User: A glutamate sits on a helix of my target, a calcium-binding protein from Rhizobiaceae, amid charged and nonpolar neighbors. How does this nanobody meet it?

Target: MANINGNNKANTLRGTSGHDDIEGRGGDDRLFGRGGNDDLEGGDGNDVLDGGGGRNDLEGGLGNDVFIFRKGKTDIDDFGRGNDTVKIDRDLGVDNFRELMALAKSVDGGEDVLIDFGRHELRFEDTKLSDLKASDFDFI

Starting nanobody: EVQLVESGGGLVQAGESLRLSCAASGSISSAIVMGWYRQPPGKQREGVAAITKSDNTKYAESVKGRFAISKANAKNTVYLQMNSLRPEDTAVYYCKVSLRGSRYWGQGTQVTVSS

Co-folded model of the target and the binder:
């Protein structure tokens, strides 16, 4: 387990192939978990979080954060605390919000949203389906 | 390569129904998402309906309750049942099939709804 911490300036922080804890703190940061099961916390500022493969927990923090999802299983803990955006890799088989929402379902008694791509999963904790809007997503 | 061919379009009066078919030249059982899009005269193409491998569906608000998307994997065909048609449904309708890494579009079929 690597513990990687930024400072109050813009930082680019890269994990390892193992289980990593990455904290951007202040500033507009870019956090990359790479392989393994990673915990990423953006902190204050407008951050970019890419958990990479494996099972990852992402927290954007304050500010307008960007979450990148390409593969694996990712939990976003605090979507919408700011004006956040999720970038969805089109290699997952969807090209727009309508197609994405066709894969989405309310889970955990209505407390969470799960988007099920089969082998890959994206979960929004403490989020209702109606909270997600087309403007929240970019397809890359 | 999968080829998609739409059929079932035509001229109808408001309130009537049409059923569109999209025949695929190969298996669609592995598709991630399949759907119908339309391009009204002078407008950009817009999404109408989507269906997943597990038969979960989503619709544009303007067609919800009137249109129904379905599929028959054994026939490699996606359908759009269009009920209670309105003049604003006039458009060229396109079928789309998304596989991992690949996208296929049909040539389109014209639907014209007169008042």
């Amino acid at each position: 387990m690597a513990n990687i911490n930024g400072n109050n300036k813009a930082n680019t922080l890269r994990g390892t192939s193992g289980h990593d804890d990455i904290e951007g703190r202040g500033g507009d940061d870019r956090l990359f978990g790479r392989g393994g099961n990673d915990d990423l916390e953006g902190g204050d500022g407008n951050d970019v979080l890419d958990g990479g493969g494996g099972r990852n927990d992402l927290e954007g923090g304050l500010g307008n954060d960007v979450f990148i999802f390409r593969k694996g299983k990712t939990d976003i803990d605090d979507f919408g605390r700011g004006n956040d955006t999720v970038k969805i890799d089109r290699d997952l088989g969807v090209d727009n919000f309508r197609e994405l929402m066709a894969l989405a379902k309310s889970v955990d008694g209505g407390e969470d949203v799960l988007i099920d791509f089969g082998r890959h999963e994206l979960r929004f904790e403490d989020t209702k389906l109606s909270d997600l809007k087309a403007s929240d997503f970019d397809f890359i | 390569e999968v080829q998609l061919v739409e059929s079932g379009g035509g001229l109808v009066q408001a309130g009537e129904s049409l059923r569109l078919s999209c025949a695929a030249s190969g298996s669609i059982s592995s598709a991630i998402v399949m759907g119908w899009y339309r391009q009204p005269p002078g407008k950009q193409r817009e999404g109408v309906a989507a269906i997943t491998k597990s038969d979960n569906t989503k619709y544009a608000e303007s067609v919800k309750g009137r249109f129904a998307i379905s599929k028959a994997n054994a026939k490699n065909t996606v359908y759009l049942q269009m009920n209670s048609l309105r003049p604003e449904d006039t458009a060229v309708y396109y079928c789309k099939v998304s596989l991992r890494g690949s996208r296929y579009w049909g040539q389109g079929t014209q639907v014209t709804v007169s008042s």

Model: All structures and binding effects here are model predictions, untested by experiment. Numbering is sequential along each chain, without an antibody scheme.

That glutamate is target E99. Binder K96 forms salt bridges with it and target D95, while binder Y37 hydrogen-bonds to it and target N96. CDR1 and CDR2 reach target A102 and L103. This design is our initial reference.

User: What happens to binding in the I32G+N56G variant?

Model: It is predicted to drop sharply. Binder I32 packs against target G93 and L103, and binder N56 hydrogen-bonds to the backbone of target A102. Glycines supply neither side chain, and no reliable pose emerges. Either swap could be responsible.

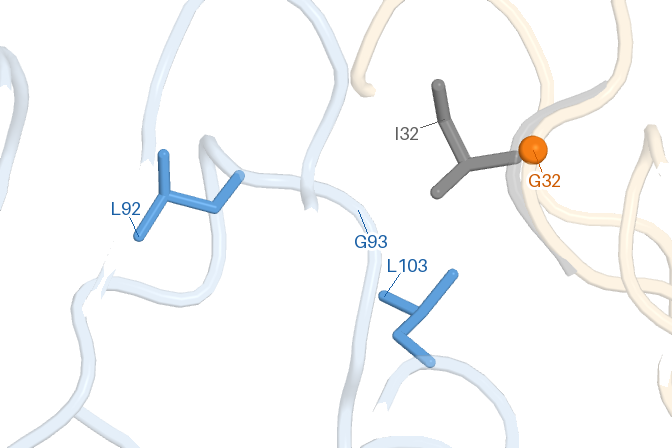
I32G overlaid on the earlier pose near target L92, G93 and L103, with the old side chain gray, the new orange and the target blue. The close-ups each come from a single predicted structure, whose polar contacts are dashed; the description keeps to bonds found in a majority of the models.

User: What if we go with A50M?

Model: Predicted binding gets much weaker. Binder A50 only grazes target R98, E99 and A102. With methionine the model cannot place the binder confidently, suggesting too little room for a long side chain.

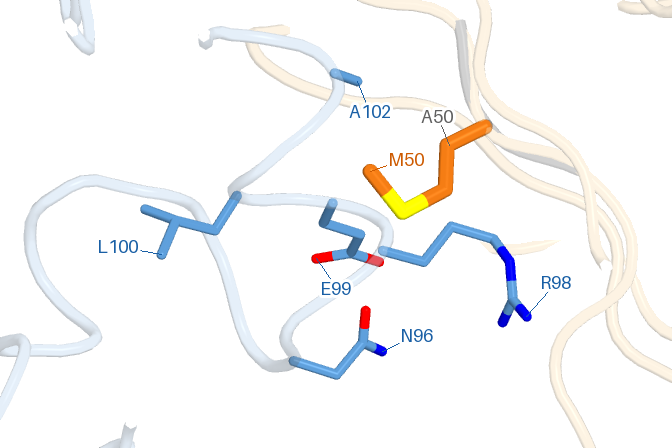
A50M overlaid on the earlier pose near target R98, E99 and A102.

User: What is the net effect of I32L+V33I?

Model: A predicted gain, making this the reference. Binder L32 keeps the contacts with target G93 and L103 and adds F117, while binder I33 still rests on target E99. Binder S98 and R103 gain hydrogen bonds to the target backbone at G93 and V94, respectively. Better nonpolar fit may explain it, though neither swap is isolated.

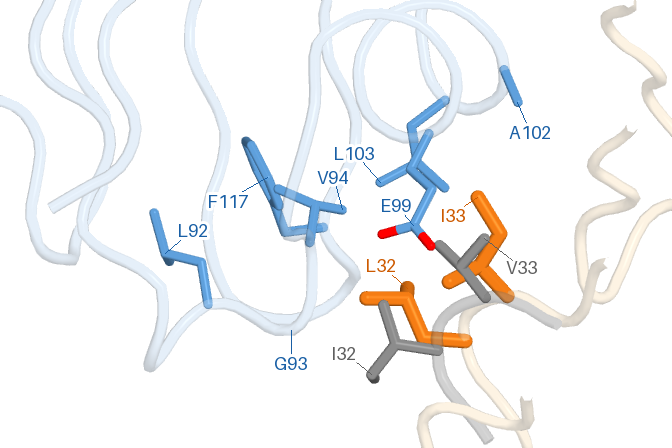
I32L+V33I beside target G93, E99, L103 and F117.

User: Could K58Y+K96R boost predicted binding?

Model: No, it is predicted to reduce binding greatly, leaving no dependable pose. Binder K58 lies against target M101 and A102, and binder K96 bridges target D95 and E99. Arginine keeps the charge, so its shape, the tyrosine's bulk or both may fit poorly.

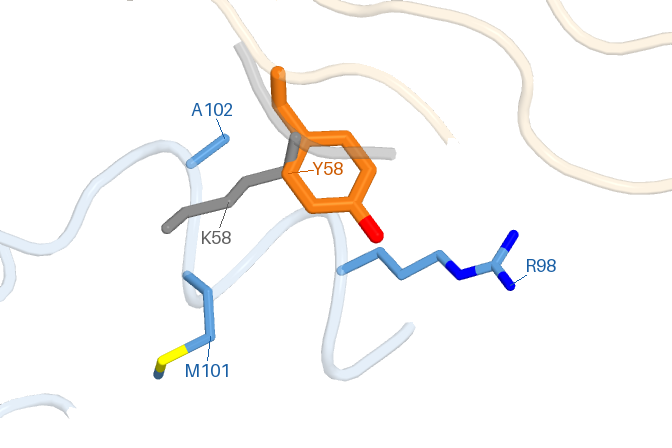
K58Y beside target R98, M101 and A102.

User: Is Y59N+K96E beneficial, detrimental or neutral?

Model: Strongly detrimental in the model, which finds no convincing pose. Binder Y59 only brushes target R98. K96E replaces the positive partner of target D95 and E99 with another acid, so repulsion is plausible, though Y59N may contribute.

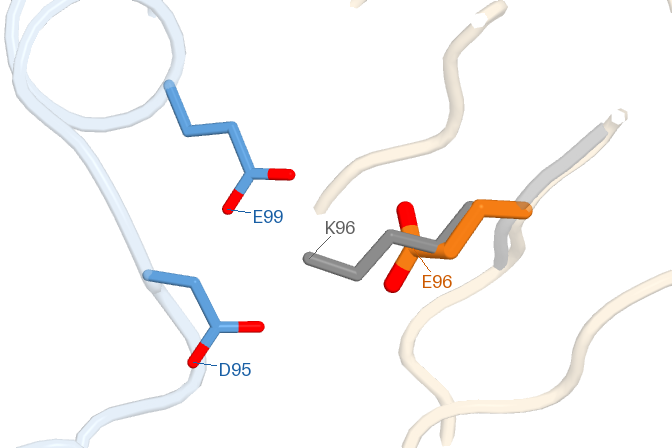
K96E overlaid on the earlier pose near target D95 and E99.

User: Would the R100P variant lose grip?

Model: No, its predicted grip stays about the same. Binder R100 has no stable contact, and proline just skims target D91, L92 and G93. Binder I33 gains packing on target L103, but binder S98 loses its bond to target G93, perhaps an even trade. The reference stands.

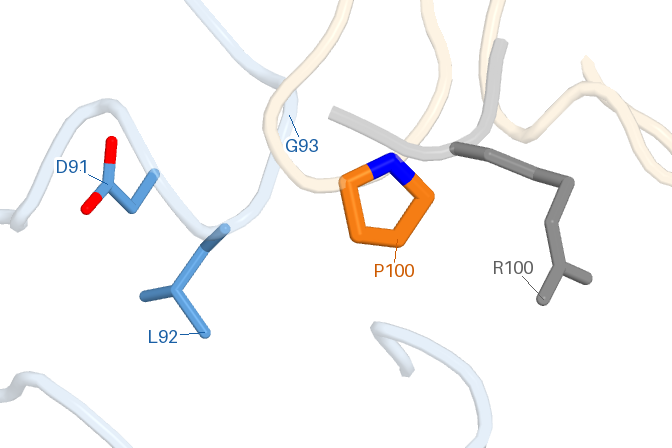
R100P beside target D91, L92 and G93.

User: What happens to binding with Y59F?

Model: It is expected to stay put, and the swap is not kept. Either ring barely reaches target R98, so the hydroxyl seems dispensable.

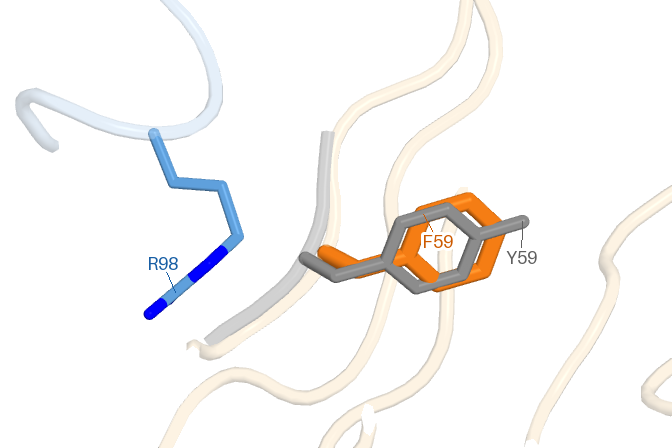
Y59F beside target R98.

User: And if we go with I33D+A50V?

Model: Modelled binding gets far weaker, with no trustworthy pose. Binder I33 packs on target E99, where aspartate would put acid against acid. Valine also adds bulk where binder A50 grazes target R98. Either could hurt.

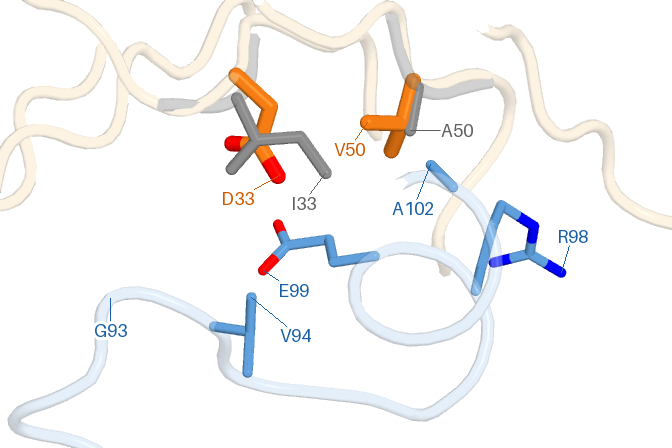
I33D+A50V overlaid on the earlier pose near target V94, R98, E99 and A102.

User: What is the net effect of L32P+S98Q?

Model: A large predicted loss, and the pose becomes uncertain. Binder L32 touches target G93, L103 and F117, and binder S98 bonds to the backbone of target G93. Proline may distort CDR1, or glutamine may be too long for that bond.

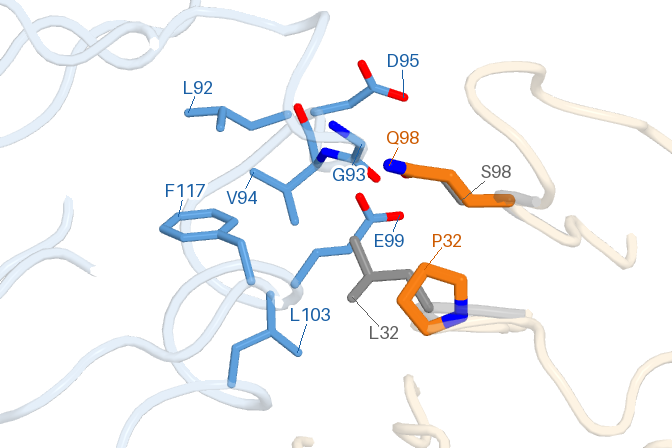
L32P+S98Q overlaid on the earlier pose near target G93, L103 and F117.

User: Could L32F+K96P strengthen predicted binding?

Model: No, predicted binding weakens severely, with no secure placement. Proline cannot form binder K96's salt bridges to target D95 and E99. Phenylalanine might also crowd binder L32's spot by target L103 and F117, but their effects cannot be separated.

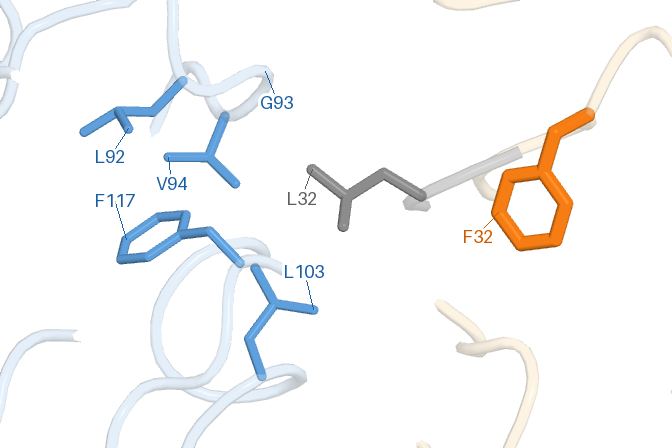
L32F overlaid on the earlier pose near target G93, L103 and F117.

User: Which label fits T52V: beneficial, detrimental or neutral?

Model: Beneficial, as predicted here, so it joins I32L+V33I in the reference. Both side chains pack on target A102 and L103, but valine trades a hydroxyl for a methyl, which probably suits this nonpolar patch. Target V94 gains packing from binder I33 and loses its hydrogen bond with binder R103.

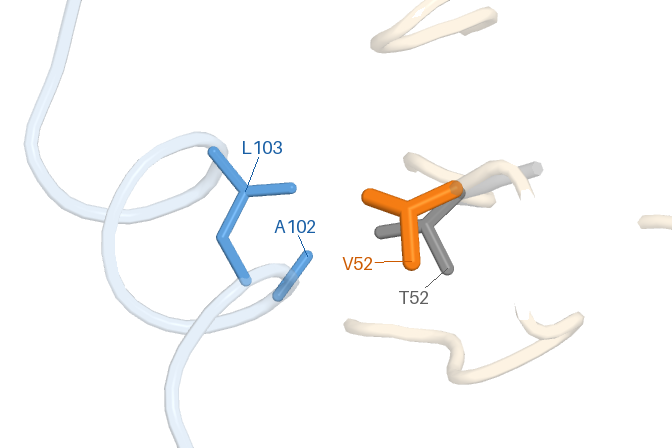
T52V beside target A102 and L103.

User: Would I33D alone loosen the grip?

Model: Yes, the computed grip loosens drastically, and no pose is reliable. Binder I33 now packs against target V94, E99 and L103. Aspartate probably sacrifices that nonpolar contact while repelling the glutamate. This swap could suffice to explain the I33D+A50V result, leaving A50V unresolved.

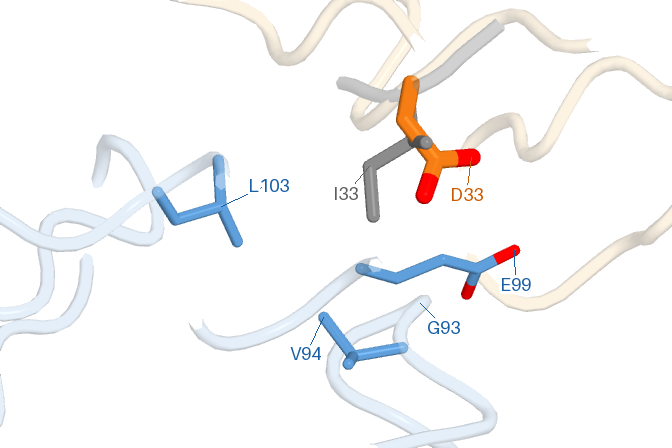
I33D overlaid on the earlier pose near target V94, E99 and L103.

User: What happens to binding in the Y59F+L99N variant?

Model: It is predicted to fall a long way. Binder F59 still brushes target R98, and binder N99 skims target G93, where leucine had no lasting contact. Binder S98 loses its bond to target G93. Binder R100 packs and hydrogen-bonds with target H120, but approaches the like-charged target R119. Since Y59F was neutral earlier, L99N may be shifting this arginine-bearing loop unfavorably.

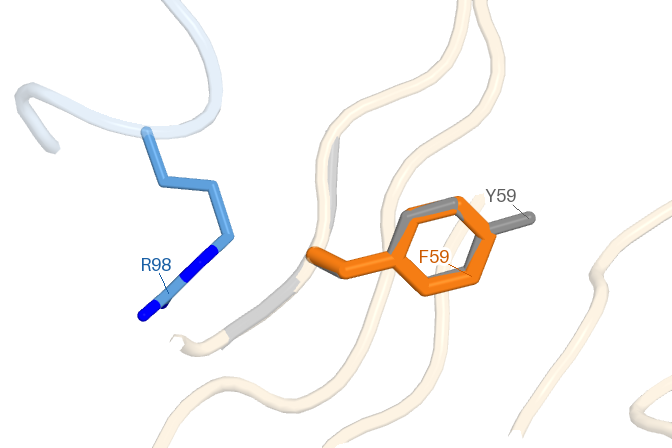
Y59F beside target R98.

User: What if we go with L99N+R100P?

Model: Predicted binding improves, and both swaps enter the reference. Neither old residue holds a steady contact. Now binder P100 packs on target L92 and H120, binder N99 skims target D91 through G93, and binder G101 makes a backbone-to-backbone hydrogen bond with target D91. Target G93 gains packing from binder S98 while losing it from binder L32 and R103.

R100P alone was neutral on an earlier reference, and L99N fared badly beside arginine. The pair may therefore cooperate, seating the loop without a positive charge near target R119.

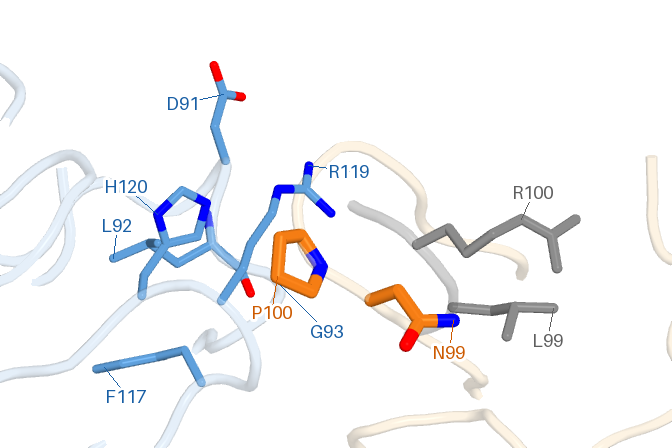
L99N+R100P, with the old binder overlaid on the new pose, near target D91, L92, R119 and H120.

User: What is the net effect of N56I+N99P?

Model: A large loss in predicted binding. Isoleucine cannot make binder N56's hydrogen bond to the backbone of target A102, and barely reaches it. Binder P99 loses the asparagine's light contacts. Although binder R103 gains packing on target R90, binder P100 leaves target L92 and H120, and binder G101 loses its bond to target D91. Consecutive prolines may misdirect the loop, but either swap could contribute.

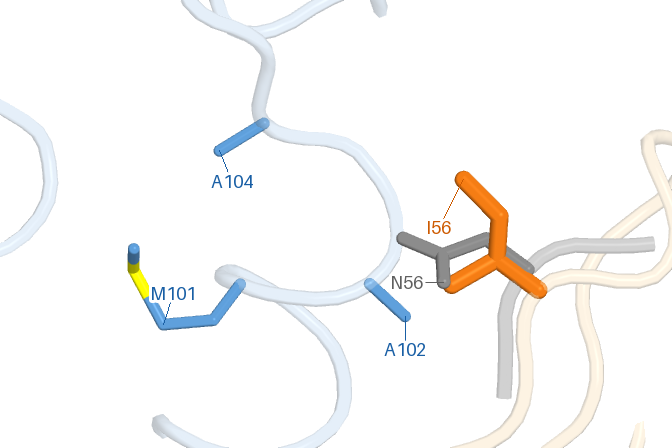
N56I beside target M101, A102 and A104.

User: Which design comes out best?

Model: The one carrying I32L+V33I+T52V+L99N+R100P. It has a confidently modelled interface and is predicted to bind far better than the start.

Final nanobody: EVQLVESGGGLVQAGESLRLSCAASGSISSALIMGWYRQPPGKQREGVAAIVKSDNTKYAESVKGRFAISKANAKNTVYLQMNSLRPEDTAVYYCKVSNPGSRYWGQGTQVTVSS

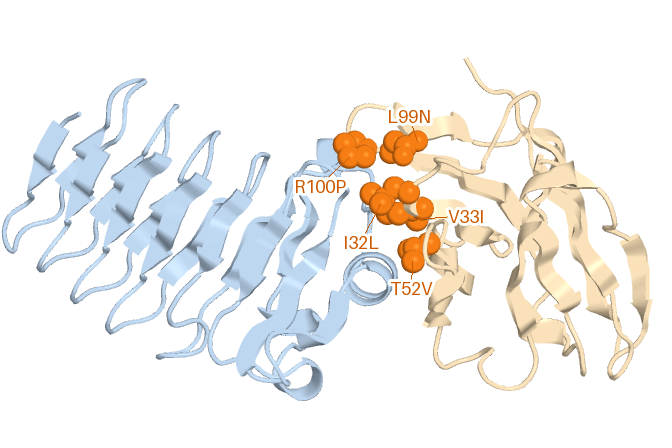
The final complex, with the target pale blue, the binder pale orange and side chains differing from the start as orange spheres.

User: What does this target want from a binder?

Model: The predictions favor aliphatic side chains at binder L32, I33 and V52, covering target V94, A102, L103 and F117. Around these, they retain binder K96 and R103 against the target's acids, Y37 bonding to target N96 and E99, and K58 along the helix. Binder N56 and S98 supply short polar side chains for the target backbone. In CDR3, binder N99 with P100 is favored, bringing the loop against target D91, L92 and H120.

They disfavor an acid at binder position 33 and a long side chain at 50, while binder 59 tolerates phenylalanine. Every variant replacing binder K96 or N56 fares much worse, though always with a second swap, so keeping both is the cautious choice.